Engineer: A lysine on one of the target's strands offers the binder both its backbone and its charge. The target is bacterial Immunity protein 27, from a polymorphic toxin system, possibly just one domain: MKLKSEETKLIGNWIFDNEKIITDPVSERINYLIKNYLIKIKTDESGWDILYQDIEDKRYWELIFSQSNLQGGGPPSLLSIDETIAKKKYNILNK

The starting nanobody is: QVQLVESGGGLVQAGGSLRLSCAASGFTASDYATHWYRQAPGKEREWVAAIFVVGGATHYADSVKGRFTISRDNAKNTVYLQMNSLKPEDTAVYYCNVNILDLFAGAFDYWGQGTQVTVSA

Structure prediction before any mutation:
Amino acid sequence: MKLKSEETKLIGNWIFDNEKIITDPVSERINYLIKNYLIKIKTDESGWDILYQDIEDKRYWELIFSQSNLQGGGPPSLLSIDETIAKKKYNILNK
Amino acid sequence: QVQLVESGGGLVQAGGSLRLSCAASGFTASDYATHWYRQAPGKEREWVAAIFVVGGATHYADSVKGRFTISRDNAKNTVYLQMNSLKPEDTAVYYCNVNILDLFAGAFDYWGQGTQVTVSA
């Protein structure tokens, strides 16, 4: 579903279910947003963090993988980020 | 193995049209958002347009709205960028991109090699 104005973070998790690891509903929602509502702006210098922008309200969001001891950095998280901070972190020039 | 190959660039006079193609292999293009970017000499790469999964929804940068149209042909596994009313400011190398999020393995970023578009005054 679309991001609500009051949401600032979506924290994905992996769940152990019936002796296998599955994704949780938040991880699935993050993937859905990337496929349908988020414009990819830029990847950071590390190659891990990806900056997106919501088409409707223009807020910036970062896709991050903060559990470095897990495959692929663990489950995804999508975190809102202030425009000024995003431009500095991702080396974005004003247009 | 995932591959994106752009084609259709060339030299065109201002006011002219070109159609760019982004041929995808190794994955089904309709399962992921596909984006077009462009990079002019001495400038940063900038986002141009996207086609999304649900309903094939499209979105455009303000600088190209009304002139460019992104579309997808699922039978050919190819995404197109129709560029009309071209301006010298549209001169750039155009890239298509897909970012594939694997919920267990992380995000994978795939780019084509780019196709040059040159618009003469």

Analyst: That is target Lys40, numbering sequentially along each chain. All structures and binding effects here are computed, not measured. Each trial alters the reference, the best design so far.

Engineer: Binder Asp109, in CDR3, forms a salt bridge with that lysine. Describe the change in predicted affinity from Asp109→Ser.

Analyst: Predicted affinity falls sharply, and no reliable pose emerges. Serine is shorter and neutral, so losing the charge pair is the likely cause.

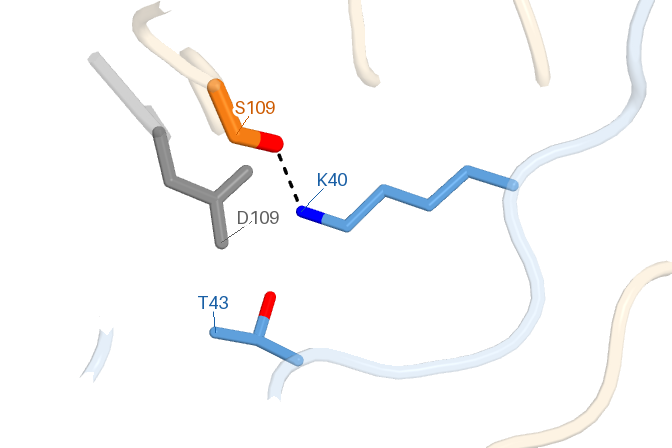
Asp109→Ser beside target Lys40 and Thr43, with the old side chain gray, the new one orange and target residues blue. The close-ups each come from a single predicted structure, whose polar contacts are dashed; the text follows the consensus of the predictions, so the two can differ.

Engineer: What happens to binding if that same bridge partner goes to glycine, Asp109→Gly?

Analyst: Predicted binding gets much weaker, again without a dependable pose. Both replacements remove the carboxylate, suggesting that Lys40 needs it.

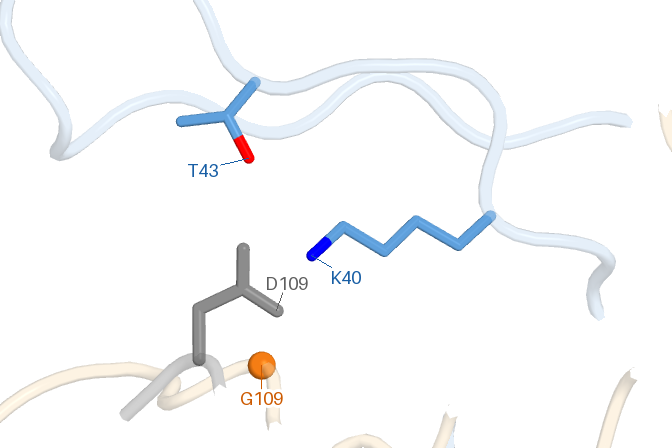
Asp109→Gly beside target Lys40 and Thr43.

Engineer: CDR1's His35 rests against target Ile39. Would His35→Tyr make a stronger or weaker candidate?

Analyst: Stronger, the predictions say, and it becomes the reference. Tyrosine packs against target Ile39 and Lys40 and hydrogen-bonds to the backbone of Leu38 and Lys40. Other contacts appear too, including a hydrogen bond from binder Asn97 to Lys40. The larger ring may seat the interface better.

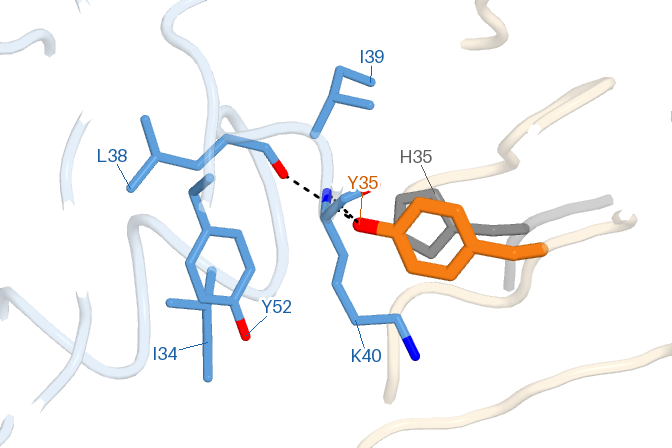
His35→Tyr with target Leu38, Ile39 and Lys40.

Engineer: CDR3's Phe104 lies against target Trp14, Ile21, Ile22 and Thr23. How does predicted affinity respond to Phe104→Glu?

Analyst: It drops steeply. Only the Ile21 contact survives, probably because a charged side chain covers this largely nonpolar patch poorly.

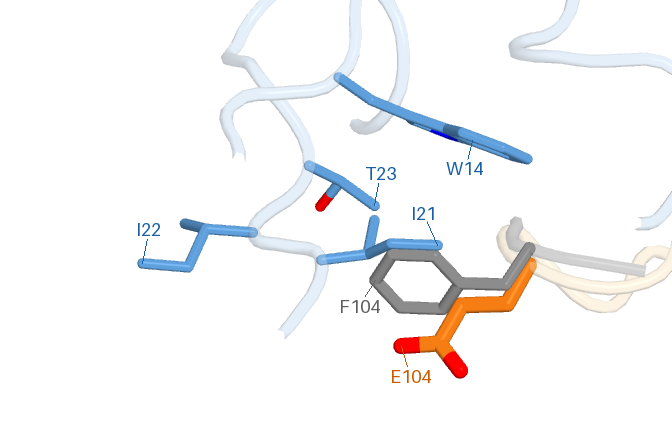
Phe104→Glu with target Trp14, Ile21, Ile22 and Thr23.

Engineer: Binder Tyr35 now engages the target from Leu38 to Lys40. What happens with Tyr35→Trp?

Analyst: Modelled binding weakens greatly, and the binder cannot be placed with confidence. The double ring may be too bulky.

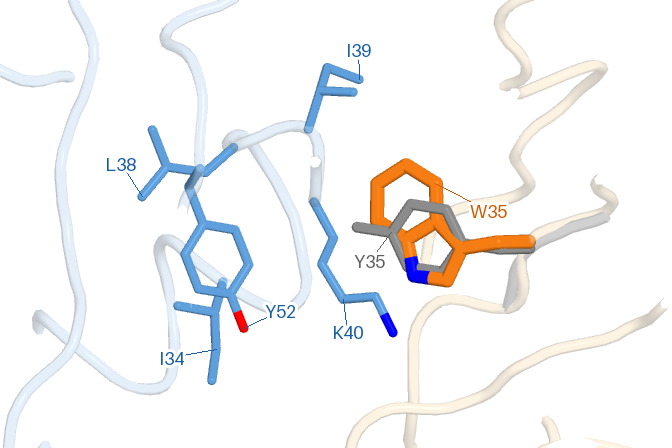
Tyr35→Trp with target Leu38, Ile39 and Lys40.

Engineer: CDR2's Val53 touches target Lys35, and its backbone hydrogen-bonds to Lys35 and Asn36. Is Val53→Pro, together with Tyr35→His at the Leu38 to Lys40 contact, stronger or weaker?

Analyst: Far weaker in prediction, with no trustworthy pose. Proline lacks a backbone NH and could disrupt that pairing, while histidine undoes an earlier gain. This trial cannot separate the two.

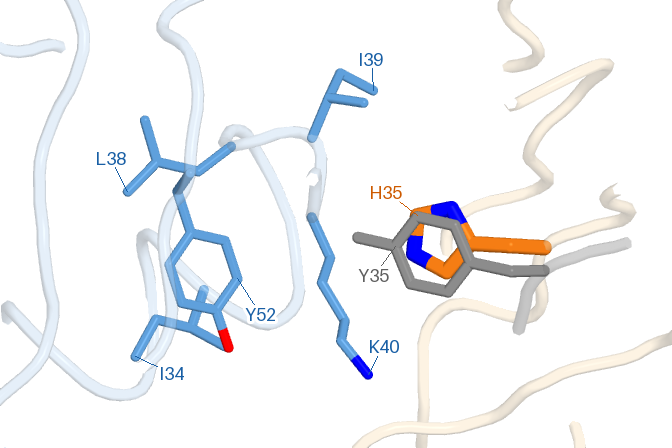
Tyr35→His with target Leu38, Ile39 and Lys40.

Engineer: CDR2's Phe52 packs against target Lys35, Asn36, Tyr37 and Ile39. Describe the effect of Phe52→Tyr.

Analyst: Predicted affinity falls. The tyrosine reaches target Leu38 and hydrogen-bonds to its backbone, but leaves Lys35 and Ile39. The new bond apparently doesn't repay the lost packing.

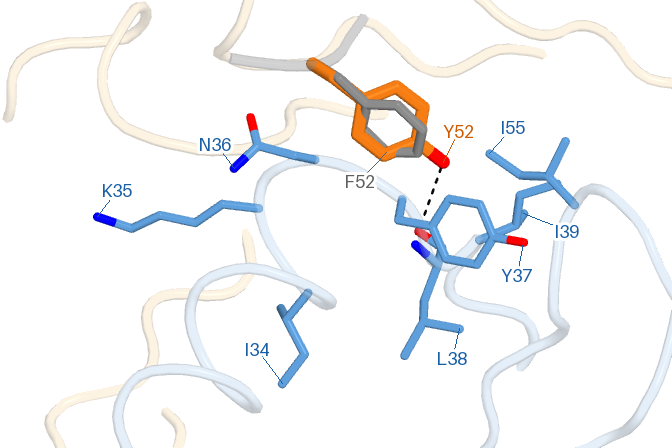
Phe52→Tyr with target Lys35, Asn36, Tyr37, Leu38 and Ile39.

Engineer: CDR1's Ala29 has no lasting target contact, while CDR2's Val54 touches target Asn36 and makes a backbone hydrogen bond to it. What happens with Ala29→Val plus Val54→Asp?

Analyst: Predicted binding improves, and both changes enter the reference. Val29 still makes no consistent contact, and Asp54 keeps valine's interactions. The contacts don't explain the gain, and neither change can take the credit alone.

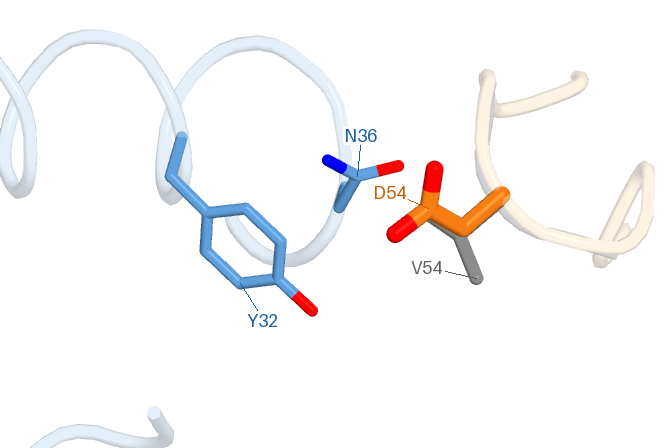
Val54→Asp with target Tyr32 and Asn36.

Engineer: In CDR3, Asn97 hydrogen-bonds to target Lys40 and Phe104 covers the Trp14 patch. Would Asn97→Glu with Phe104→Tyr be stronger or weaker?

Analyst: Weaker, by prediction. Glu97 forms a salt bridge with Lys40, but binder Tyr37 stops packing against that lysine. Tyr104 hydrogen-bonds to the target's Ile21 backbone but loses Ile22. Either trade could be responsible.

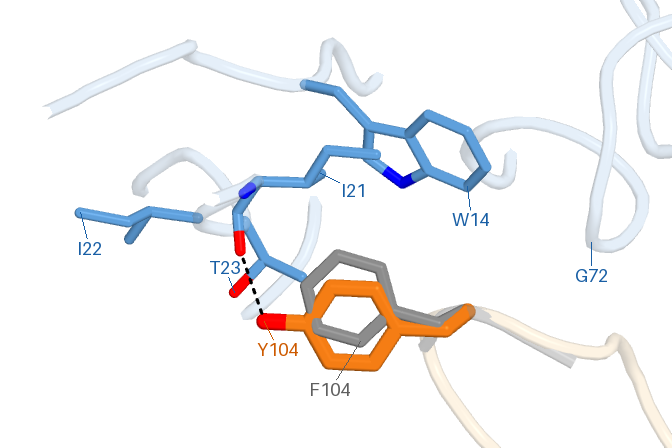
Phe104→Tyr with target Trp14, Ile21, Ile22 and Thr23.

Engineer: Back to binder Val53, which holds target Lys35 and Asn36. What does Val53→Asp do to predicted affinity?

Analyst: It declines, although aspartate keeps the backbone pairing with Lys35 and adds a salt bridge to it. Perhaps stripping water from the carboxylate costs more than the bridge returns, or valine's branched shape supports the loop better.

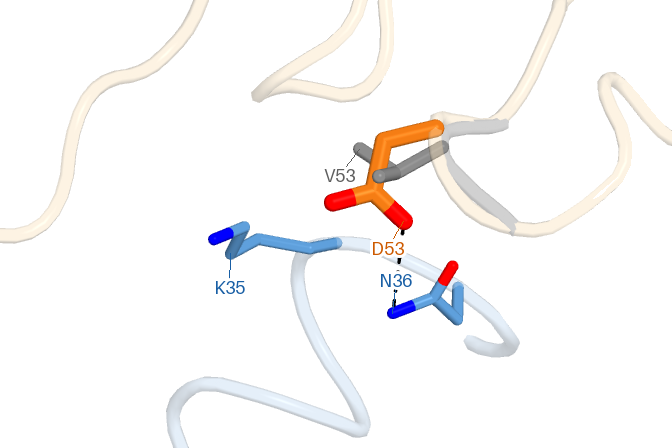
Val53→Asp with target Lys35 and Asn36.

Engineer: CDR1's Ala33 sits against target Lys35, and binder Asn97 bonds to Lys40. What happens if we go with Ala33→Glu and Asn97→Tyr?

Analyst: Binding is expected to be much weaker, and no convincing pose is found. Both side chains grow, so crowding is plausible at either position.

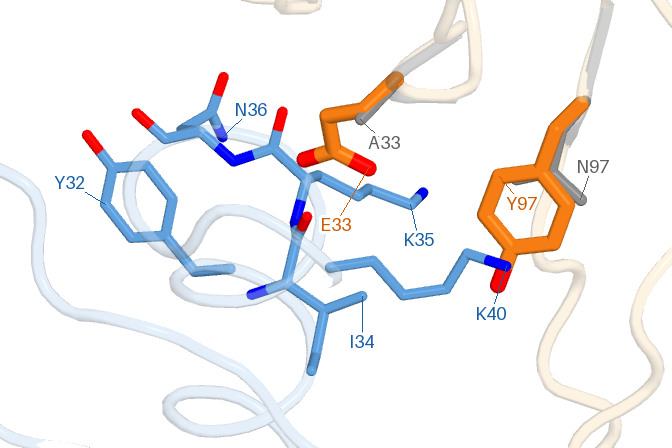
Ala33→Glu and Asn97→Tyr laid onto the earlier design's pose, with target Lys35 and Lys40.

Engineer: Would Val53→Leu, at that same contact with target Lys35 and Asn36, be stronger or weaker?

Analyst: Much weaker, the model suggests. Leucine touches both residues, but the backbone hydrogen bonds disappear. Being nonpolar seems insufficient, and valine's compact shape may be what positions the backbone.

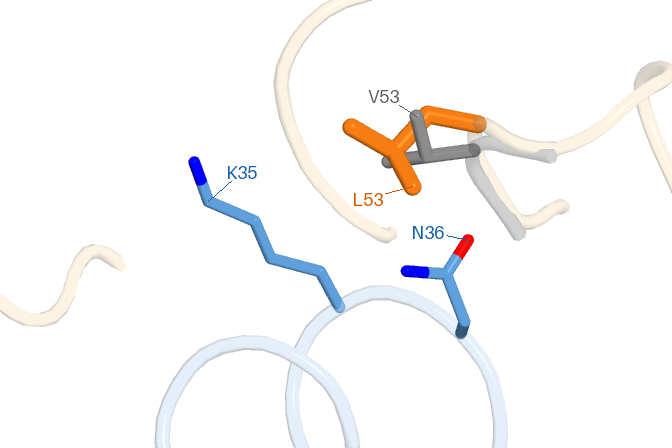
Val53→Leu with target Lys35 and Asn36.

Engineer: Binder Tyr35 packs against target Ile39 and Lys40 and bonds to the nearby backbone. Describe the effect of Tyr35→Gly.

Analyst: Predicted affinity holds about steady, and the reference stays. Glycine makes no persistent contact, binder Tyr37 loses its packing on Lys40, and binder Val53 loses its bond to Asn36. The contacts don't explain this tolerance, but the ring appears dispensable in this design.

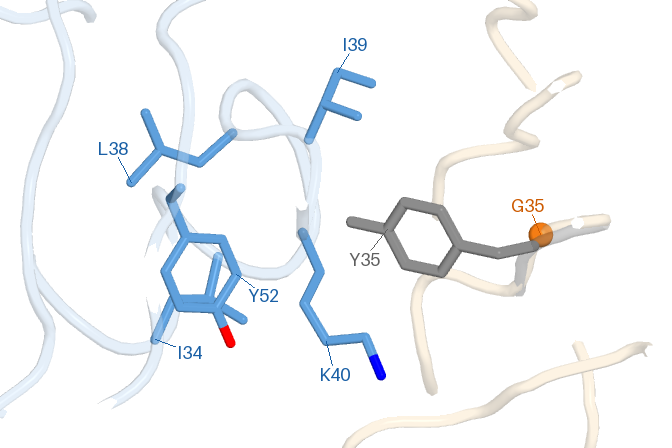
Tyr35→Gly with target Leu38, Ile39 and Lys40.

Engineer: CDR3's Asn99 currently leans on target Lys40. What happens with Asn99→Leu?

Analyst: Predicted binding improves, making this the reference. Leucine keeps the Lys40 contact and adds target Ile50, while binder Tyr37 trades packing on Lys40 for a hydrogen bond. A nonpolar side chain probably suits the isoleucine and the lysine's hydrocarbon stem.

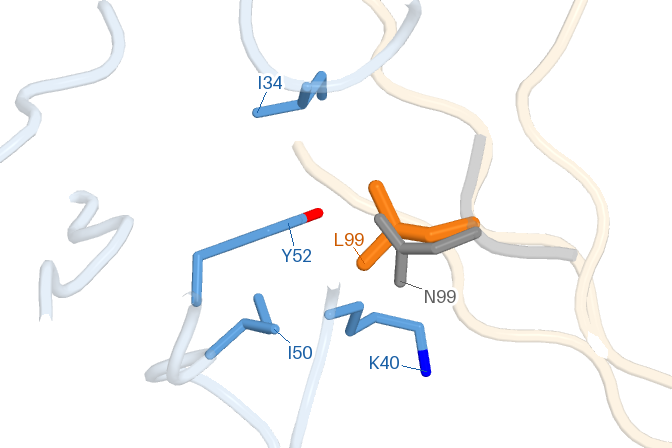
Asn99→Leu with target Lys40 and Ile50.

Engineer: Binder Tyr35 still hydrogen-bonds to the target backbone at Leu38 and Lys40. Would Tyr35→Phe be stronger or weaker?

Analyst: Neither, as it is predicted to be about equivalent, so tyrosine stays. Phenylalanine keeps the Ile39 and Lys40 packing without those bonds, and binder Tyr37 loses its new bond to Lys40. The hydroxyl at position 35 seems to add little.

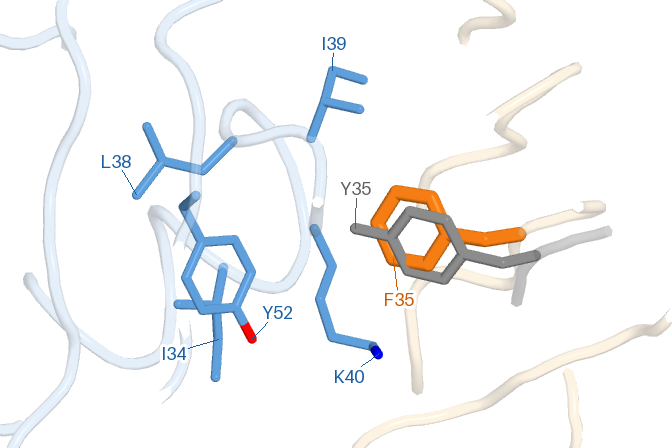
Tyr35→Phe with target Leu38, Ile39 and Lys40.

Engineer: Binder Phe52 still spans target Lys35, Asn36, Tyr37 and Ile39. How does predicted affinity move with Phe52→Lys?

Analyst: It falls. Lysine bonds to the target's Leu38 backbone but packs only against Asn36, and binder Val53 loses its bond to Asn36. As with tyrosine, a polar bond seems a poor exchange for broad packing.

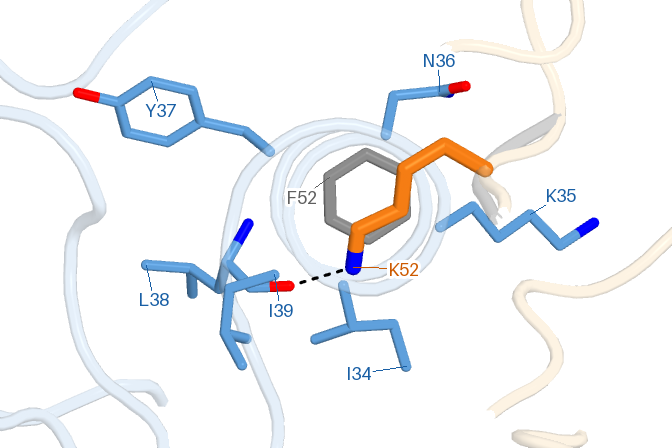
Phe52→Lys with target Lys35, Asn36, Tyr37, Leu38 and Ile39.

Engineer: Which design comes out best overall?

Analyst: The one carrying Ala29→Val, His35→Tyr, Val54→Asp and Asn99→Leu. It is predicted to bind far better than the start, with a confidently modelled interface: QVQLVESGGGLVQAGGSLRLSCAASGFTVSDYATYWYRQAPGKEREWVAAIFVDGGATHYADSVKGRFTISRDNAKNTVYLQMNSLKPEDTAVYYCNVLILDLFAGAFDYWGQGTQVTVSA

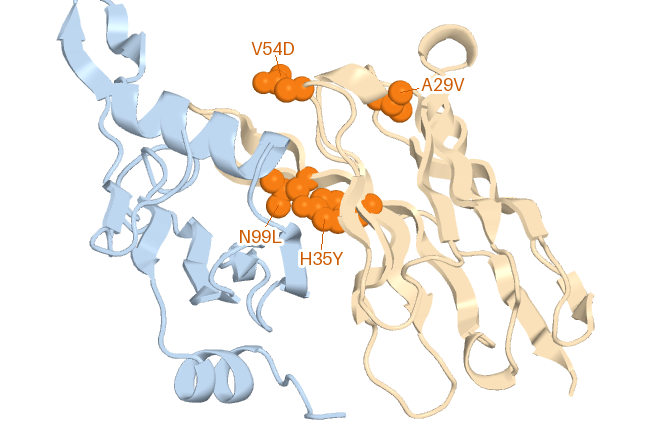
The final complex, with the target pale blue, the binder pale orange and side chains that differ from the start as orange spheres.

Engineer: So what does this target want from a binder?

Analyst: Around target Lys40, the predictions favor an acidic binder Asp109 and a nonpolar Leu99 that also reaches Ile50. They favor binder Phe104 over the target's Trp14 patch, Phe52 across Lys35 to Ile39, and a compact Val53 whose backbone bonds to Lys35 and Asn36. Binder position 35 accepts tyrosine, phenylalanine or even glycine, while Val29 and Asp54 are supported only as a pair.

They argue against removing the acid at binder position 109, putting tryptophan at 35 or glutamate at 104, and replacing Val53 or Phe52. An added salt bridge or hydrogen bond is not, by itself, a sign of better predicted binding.